User: The target is a DUF4314 domain-containing protein from Bacillota.

Target sequence: MNNFPSKDTVERIRKQYPTGTRVELVHMNDPYSKLRPGDQGTVDFVDDTGTIFCSWDIGSSLGVVYGEDAVRKL

Starting binder: SKEEAVRRIRGLRFEVAGETKTLSEEGAKRILLIFEDAKKKGKSDSIIILFIRRDVQSKHRKITDEELGELAREILSILLANQ

In silico complex, binder last:
């Protein structure tokens, strides 16, 4: 069974993180990523599962998974 | 086996912007690592799907949601069968 965020929750995330929003990584739950807390990036889009896809200044394109990872707006 | 899982994952085909793609050996091995780490941490299959989806979409930004969802489910099925 999928426990993805509701469509209403995804729309709230999209409104909070429009394209171009600057963010700072708080936590990333990915064993392969070189991203670290404090790394900065720019929001590209939010997908239908609420994942916030960013272009990180260090060069990564990895998305922020709602409920598992965390960012804050700058 | 891990080698068999990687081989089966690399055999999957998916569409991105009208082109058929497959995962590289490095990409498949990375996804296996993501799966193993998530299972070790007790993450649900739903969460593992999200981790796989973001990994694939980070490399293939124009993949459709439908194609990505199908691919992620196929990948997870292979990984679960080869534990």
């Amino acid at each position: 069974m999928n426990n993805f965020p509701s469509k209403d929750t995804v729309e709230r995330i999209r409104k909070q993180y429009p394209t171009g929003t600057r963010v700072e990584l708080v936590h990333m739950n990915d064993p392969y990523s070189k991203l670290r807390p404090g790394d900065q990036g720019t929001v590209d889009f939010v997908d239908d599962t609420g994942t916030i896809f960013c272009s990180w200044d260090i060069g990564s394109s990895l998305g922020v998974v709602y409920g598992e990872d965390a960012v804050r707006k700058l | 086996s891990k080698e068999e899982a990687v081989r089966r994952i690399r055999g999957l085909r998916f569409e991105v912007a009208g082109e058929t793609k497959t995962l590289s050996e490095e990409g498949a091995k990375r996804i296996l690592l993501i799966f193993e780490d998530a299972k070790k941490k007790g993450k649900s299959d739903s969460i593992i799907i999200l981790f796989i989806r973001r990994d694939v979409q980070s490399k293939h930004r124009k993949i459709t949601d439908e194609e990505l969802g199908e691919l992620a489910r196929e990948i997870l099925s292979i990984l679960l069968a080869n534990q």

Advisor: The structures and binding effects discussed here are plausible, but all are computed rather than measured.

User: What does tyrosine in place of the binder's Ile34 do? That isoleucine, in helix 2, only grazes target Asp30 and Pro31.

Advisor: Predicted binding is greatly reduced. Tyrosine meets both and hydrogen-bonds to Asp30, but binder helix 3 loses contacts, suggesting that the bulkier ring shifts the fit.

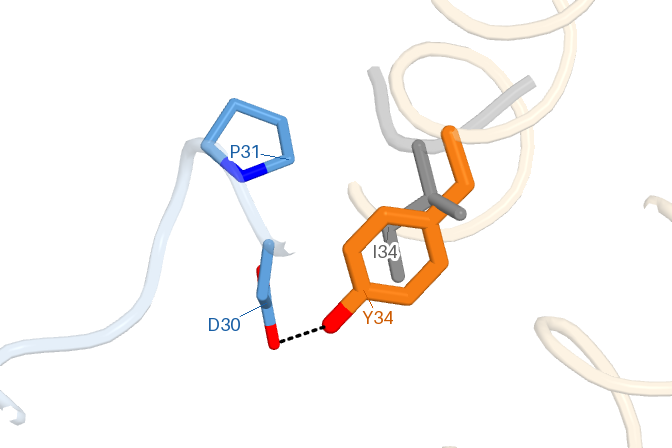
Tyrosine (orange) in place of Ile34 (gray), with target Asp30 and Pro31 (blue). Throughout, dashed lines are the polar contacts of just the one model drawn; the text counts only contacts that most of the models share.

User: In helix 3, binder Phe51 touches target Asn29, Val65 and Glu68, while Ser58 hydrogen-bonds to target Ser61. What about isoleucine in place of Phe51 and alanine in place of Ser58?

Advisor: Together they sharply reduce predicted binding. Isoleucine finds no lasting partner, and alanine touches target Leu62 but loses the hydrogen bond. Either loss could be responsible.

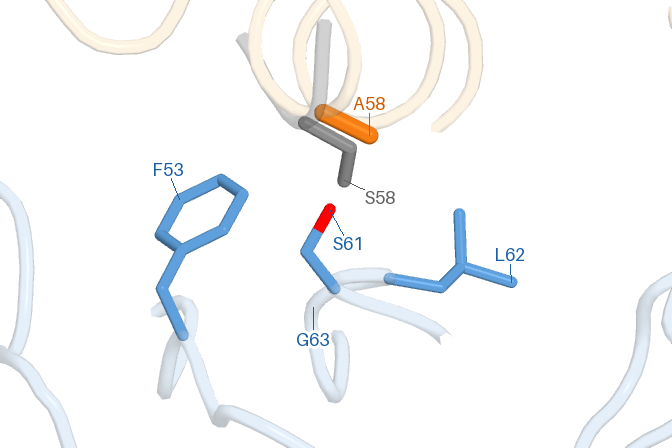
Alanine in place of Ser58, with target Ser61 and Leu62.

User: And isoleucine in place of Ser46, in helix 3, which hydrogen-bonds to the backbone of target Asn3?

Advisor: Predicted binding is improved, making this the current lead. Isoleucine rests against target Asn3 and Phe4, and that nonpolar contact probably outweighs the hydrogen bond.

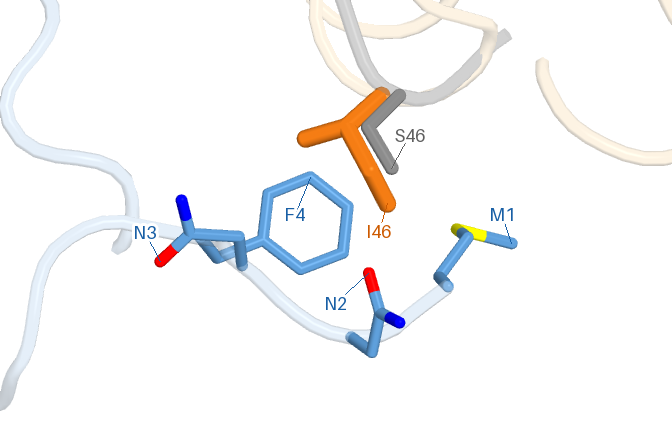
Isoleucine in place of Ser46, with target Asn3 and Phe4.

User: What about phenylalanine in place of that Ile46, plus isoleucine in place of Gln57, which lies against target Phe45 and Phe53?

Advisor: This step greatly reduces predicted binding. The new ring also reaches target Asn2, but binder Ile49 loses target Phe4, and Ile57 keeps only target Phe53. Crowding by the ring is possible, though neither mutation is isolated.

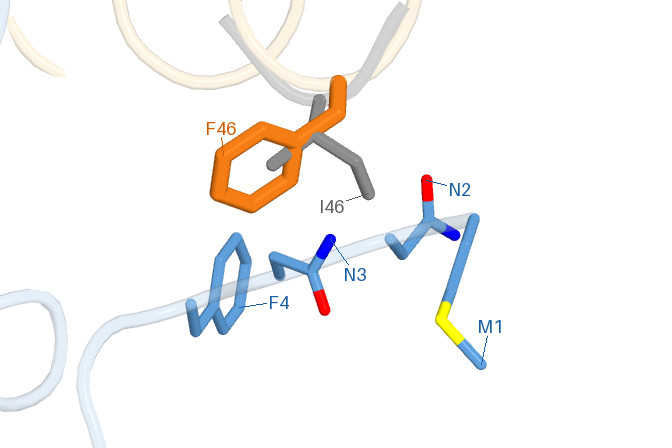
Phenylalanine in place of Ile46, with target Asn2, Asn3 and Phe4.

User: Suppose tyrosine in place of Ile34, beside target Pro31, comes with leucine in place of Lys43, a loop residue salt-bridged to target Glu68?

Advisor: Predicted binding is much reduced, and the binder cannot be placed reliably, so its contacts are unknown. Leucine cannot form a salt bridge, but the tyrosine is already unfavorable alone.

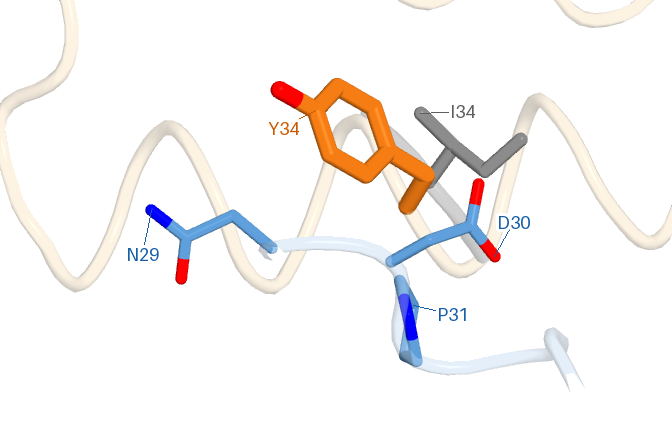
Tyrosine in place of Ile34, overlaid on the current lead's pose, with target Asp30 and Pro31.

User: How does tyrosine in place of Asp37 fare? That helix 2 aspartate touches target Pro31.

Advisor: It improves predicted binding and joins Ile46 in the current lead. Tyrosine lies against target Pro31 and Asn29 and hydrogen-bonds to the latter, while binder Arg30 gains a salt bridge to target Asp30. A ring with a polar tip seems to suit this partly polar loop.

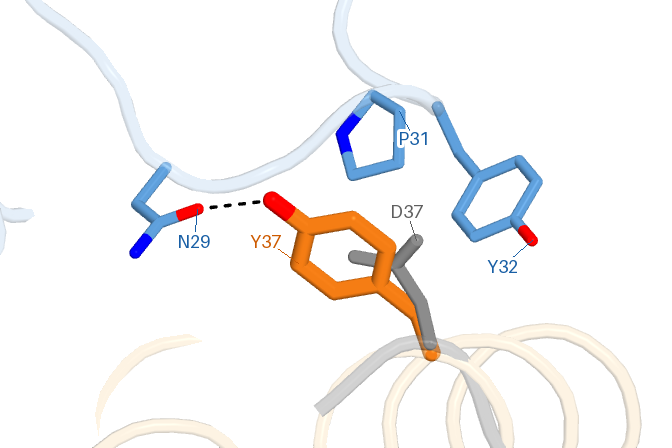
Tyrosine in place of Asp37, with target Asn29 and Pro31.

User: Binder Arg54 pairs with target Asp69, and both it and Ser58 hydrogen-bond to the target's backbone, including Gly63. What about phenylalanine in place of each?

Advisor: Predicted binding is heavily reduced, with no trustworthy arrangement to inspect. Phenylalanine side chains cannot make those polar bonds and may not fit, but the two effects cannot be separated.

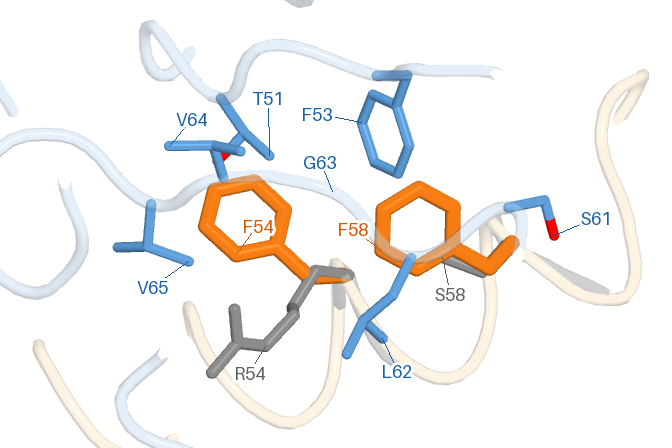
Phenylalanines in place of Arg54 and Ser58, overlaid on the current lead's pose, with target Phe53, Leu62 and Gly63.

User: And lysine in place of Leu50, which nestles against target Phe4, Thr49 and Val65 from helix 3?

Advisor: That greatly reduces predicted binding. Lysine keeps target Phe4 and Val65 but loses Thr49, and burying a charge in this largely nonpolar patch is probably costly.

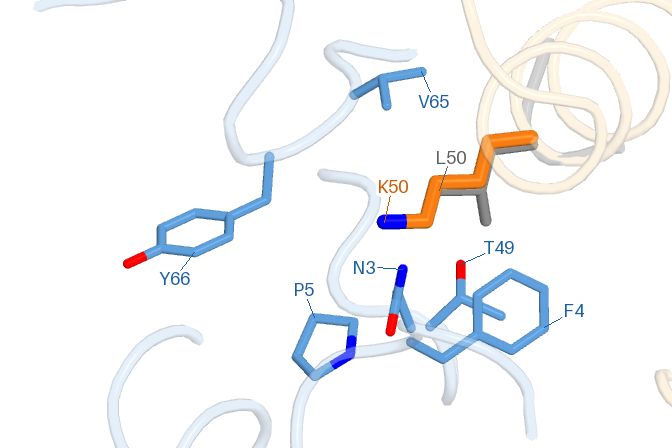
Lysine in place of Leu50, with target Phe4, Thr49 and Val65.

User: Binder Arg30 bonds to target Asp30 and the backbone of Tyr32, while loop residue Ser44 brushes target Asn2. What about phenylalanine in place of Arg30 and glutamate in place of Ser44?

Advisor: Predicted binding is sharply reduced. Phenylalanine touches target Tyr32, and glutamate has no stable contact. Losing arginine's polar bonds is a plausible cause, though glutamate may contribute.

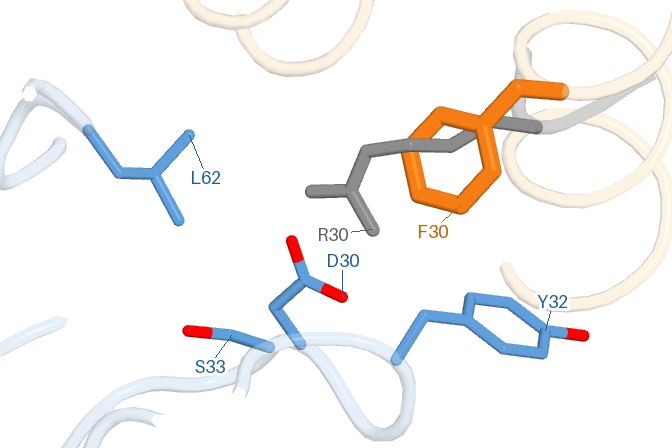
Phenylalanine in place of Arg30, with target Asp30 and Tyr32.

User: What about phenylalanine in place of Arg61? This loop arginine pairs with target Asp44, touches Phe45 and hydrogen-bonds to the target's backbone at Cys54 and Ser61.

Advisor: Predicted binding is essentially unchanged, and the current lead keeps arginine. Phenylalanine merely skims target Ser61, and binder Ser58 loses its hydrogen bonds. The contacts don't explain why this costs so little.

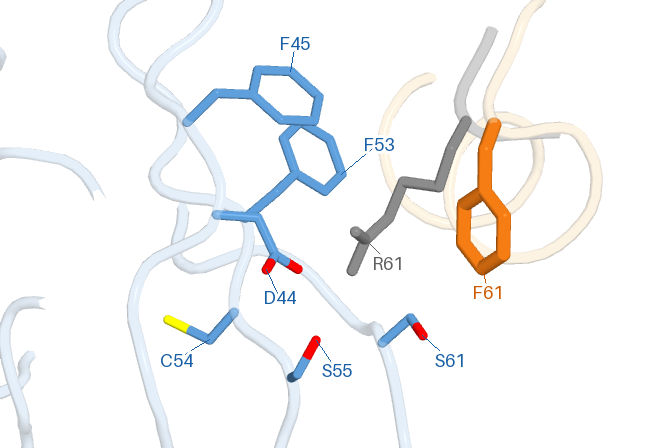
Phenylalanine in place of Arg61, with target Asp44, Phe45 and Ser61.

User: Back at the target's Phe4, Thr49 and Val65 patch, what does phenylalanine in place of Leu50 do?

Advisor: It reduces predicted binding, though less than lysine does. The ring keeps those partners and adds target Pro5, but binder Ile49 loses target Phe4. The chemistry probably suits the patch better than the size does.

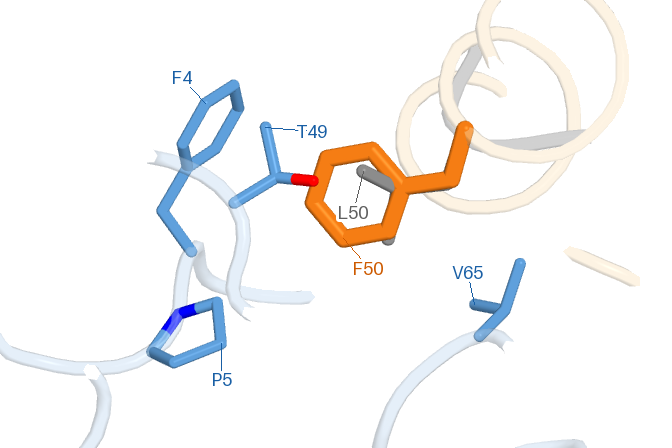
Phenylalanine in place of Leu50, with target Phe4, Pro5, Thr49 and Val65.

User: And phenylalanine in place of Arg53, which forms a salt bridge from helix 3 to target Asp47?

Advisor: Here predicted binding is greatly reduced. The ring touches target Thr49, but the salt bridge and some neighboring contacts disappear. This acidic stretch likely favors a positive partner.

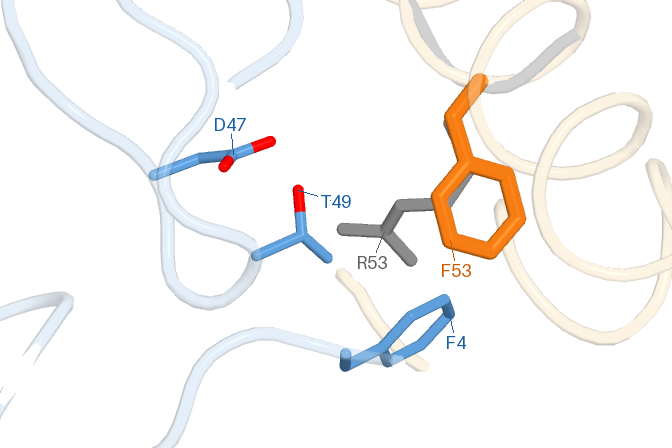
Phenylalanine in place of Arg53, with target Asp47 and Thr49.

User: What about glutamate in place of Arg8, which has no regular target partner in helix 1, plus valine in place of Ile47, which touches target Glu68?

Advisor: Predicted binding is improved, and both mutations enter the current lead. Valine keeps target Glu68 and reaches Met1, as do binder Ser44 and Leu50. A smaller side chain may let the target's terminus settle closer, although binder Glu8, still without a partner, could act through overall charge.

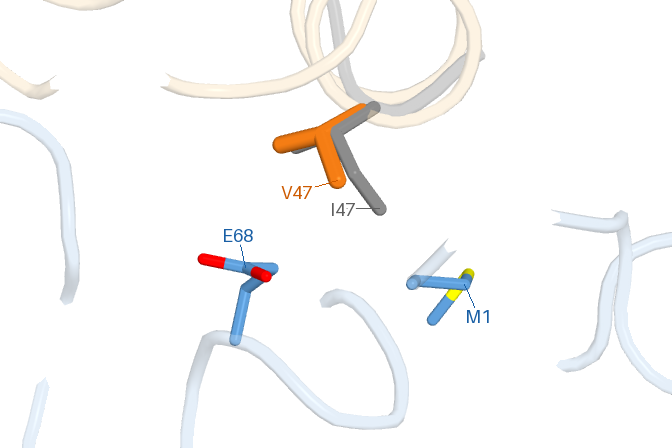
Valine in place of Ile47, with target Met1 and Glu68.

User: What happens with asparagine in place of both Phe51, against target Asn29, Val65 and Glu68, and Arg53, against target Asp47 and Thr49?

Advisor: The pair greatly reduces predicted binding. Binder Asn51 only grazes the target, and Asn53 holds no contact. Asparagine is probably too short for either role.

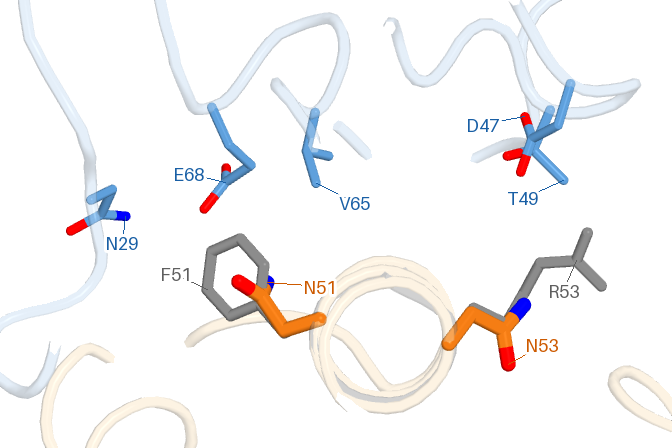
Asparagines in place of Phe51 and Arg53, with target Asn29, Asp47 and Val65.

User: Binder Tyr37 meets target Asn29 and Pro31, and Ile46 covers target Asn2 through Phe4. How about tryptophan in place of Tyr37 and serine in place of Ile46?

Advisor: Predicted binding is much reduced. Tryptophan stays against the loop without the hydrogen bond, and serine touches only target Asn3. Undoing the earlier gain at position 46 likely contributes, leaving tryptophan's share unclear.

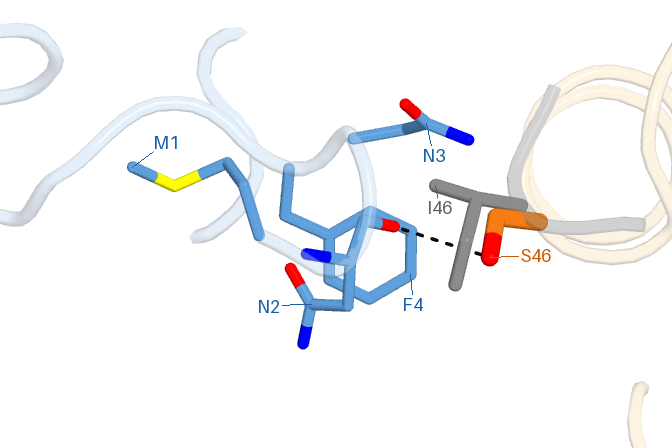
Serine in place of Ile46, with target Asn2, Asn3 and Phe4.

User: And threonine in place of Gln57, against target Phe45 and Phe53, with glutamate in place of Asp65, which hydrogen-bonds from helix 4 to the backbone of target Asp48?

Advisor: This step improves predicted binding and becomes the current lead. Threonine keeps only target Phe53, while glutamate retains aspartate's contacts, still near the like charges of target Asp47 and Asp48. Binder Lys43 gains packing against target Glu68, but the contacts offer no clear explanation.

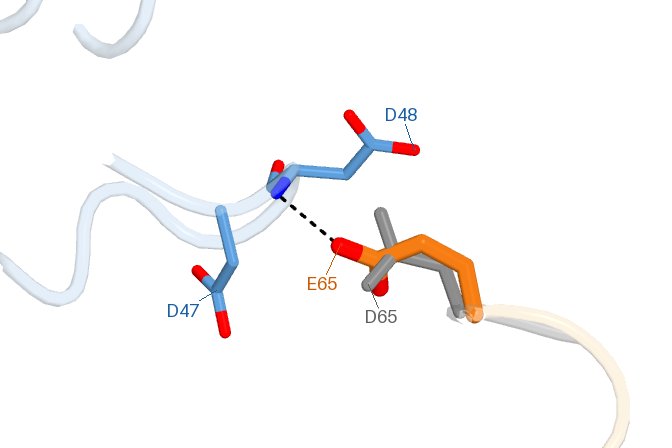
Glutamate in place of Asp65, with target Asp47 and Asp48.

User: Which design is best overall?

Advisor: The current lead, carrying Glu8, Tyr37, Ile46, Val47, Thr57 and Glu65. Its predicted binding is greatly improved over the start, and its interface is modelled with confidence.

Final binder: SKEEAVREIRGLRFEVAGETKTLSEEGAKRILLIFEYAKKKGKSDIVIILFIRRDVTSKHRKITEEELGELAREILSILLANQ

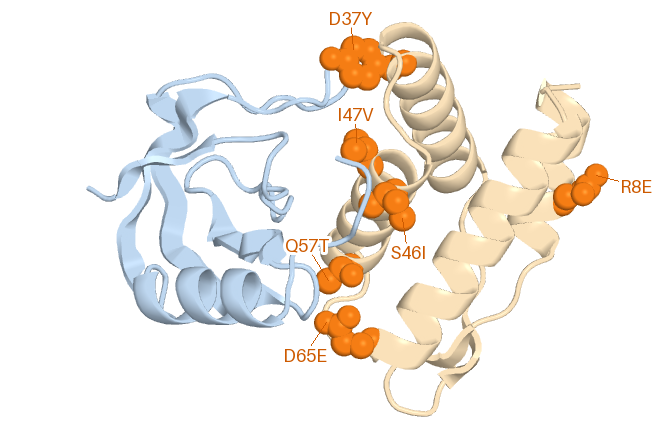
The final complex, with the target pale blue, the binder pale orange and the mutated side chains as orange spheres.

User: What does this target want from a binder?

Advisor: The predictions favor an interface built on helix 3, with medium-sized nonpolar side chains at binder positions 46 and 50 against target Phe4, and arginine at 53 facing target Asp47. From helix 2, they favor tyrosine at 37 against target Asn29 and Pro31.

Paired mutations suggest, less firmly, keeping the binder's aromatic Phe51, compact Val47 and hydrogen-bonding Ser58, along with Arg30 and Arg54 opposite target Asp30 and Asp69. Binder Arg61 appears replaceable despite its contacts.

The predictions argue against tyrosine at binder position 34, a positive charge or large ring at 50, and trading the salt bridge at 53 for an aromatic contact.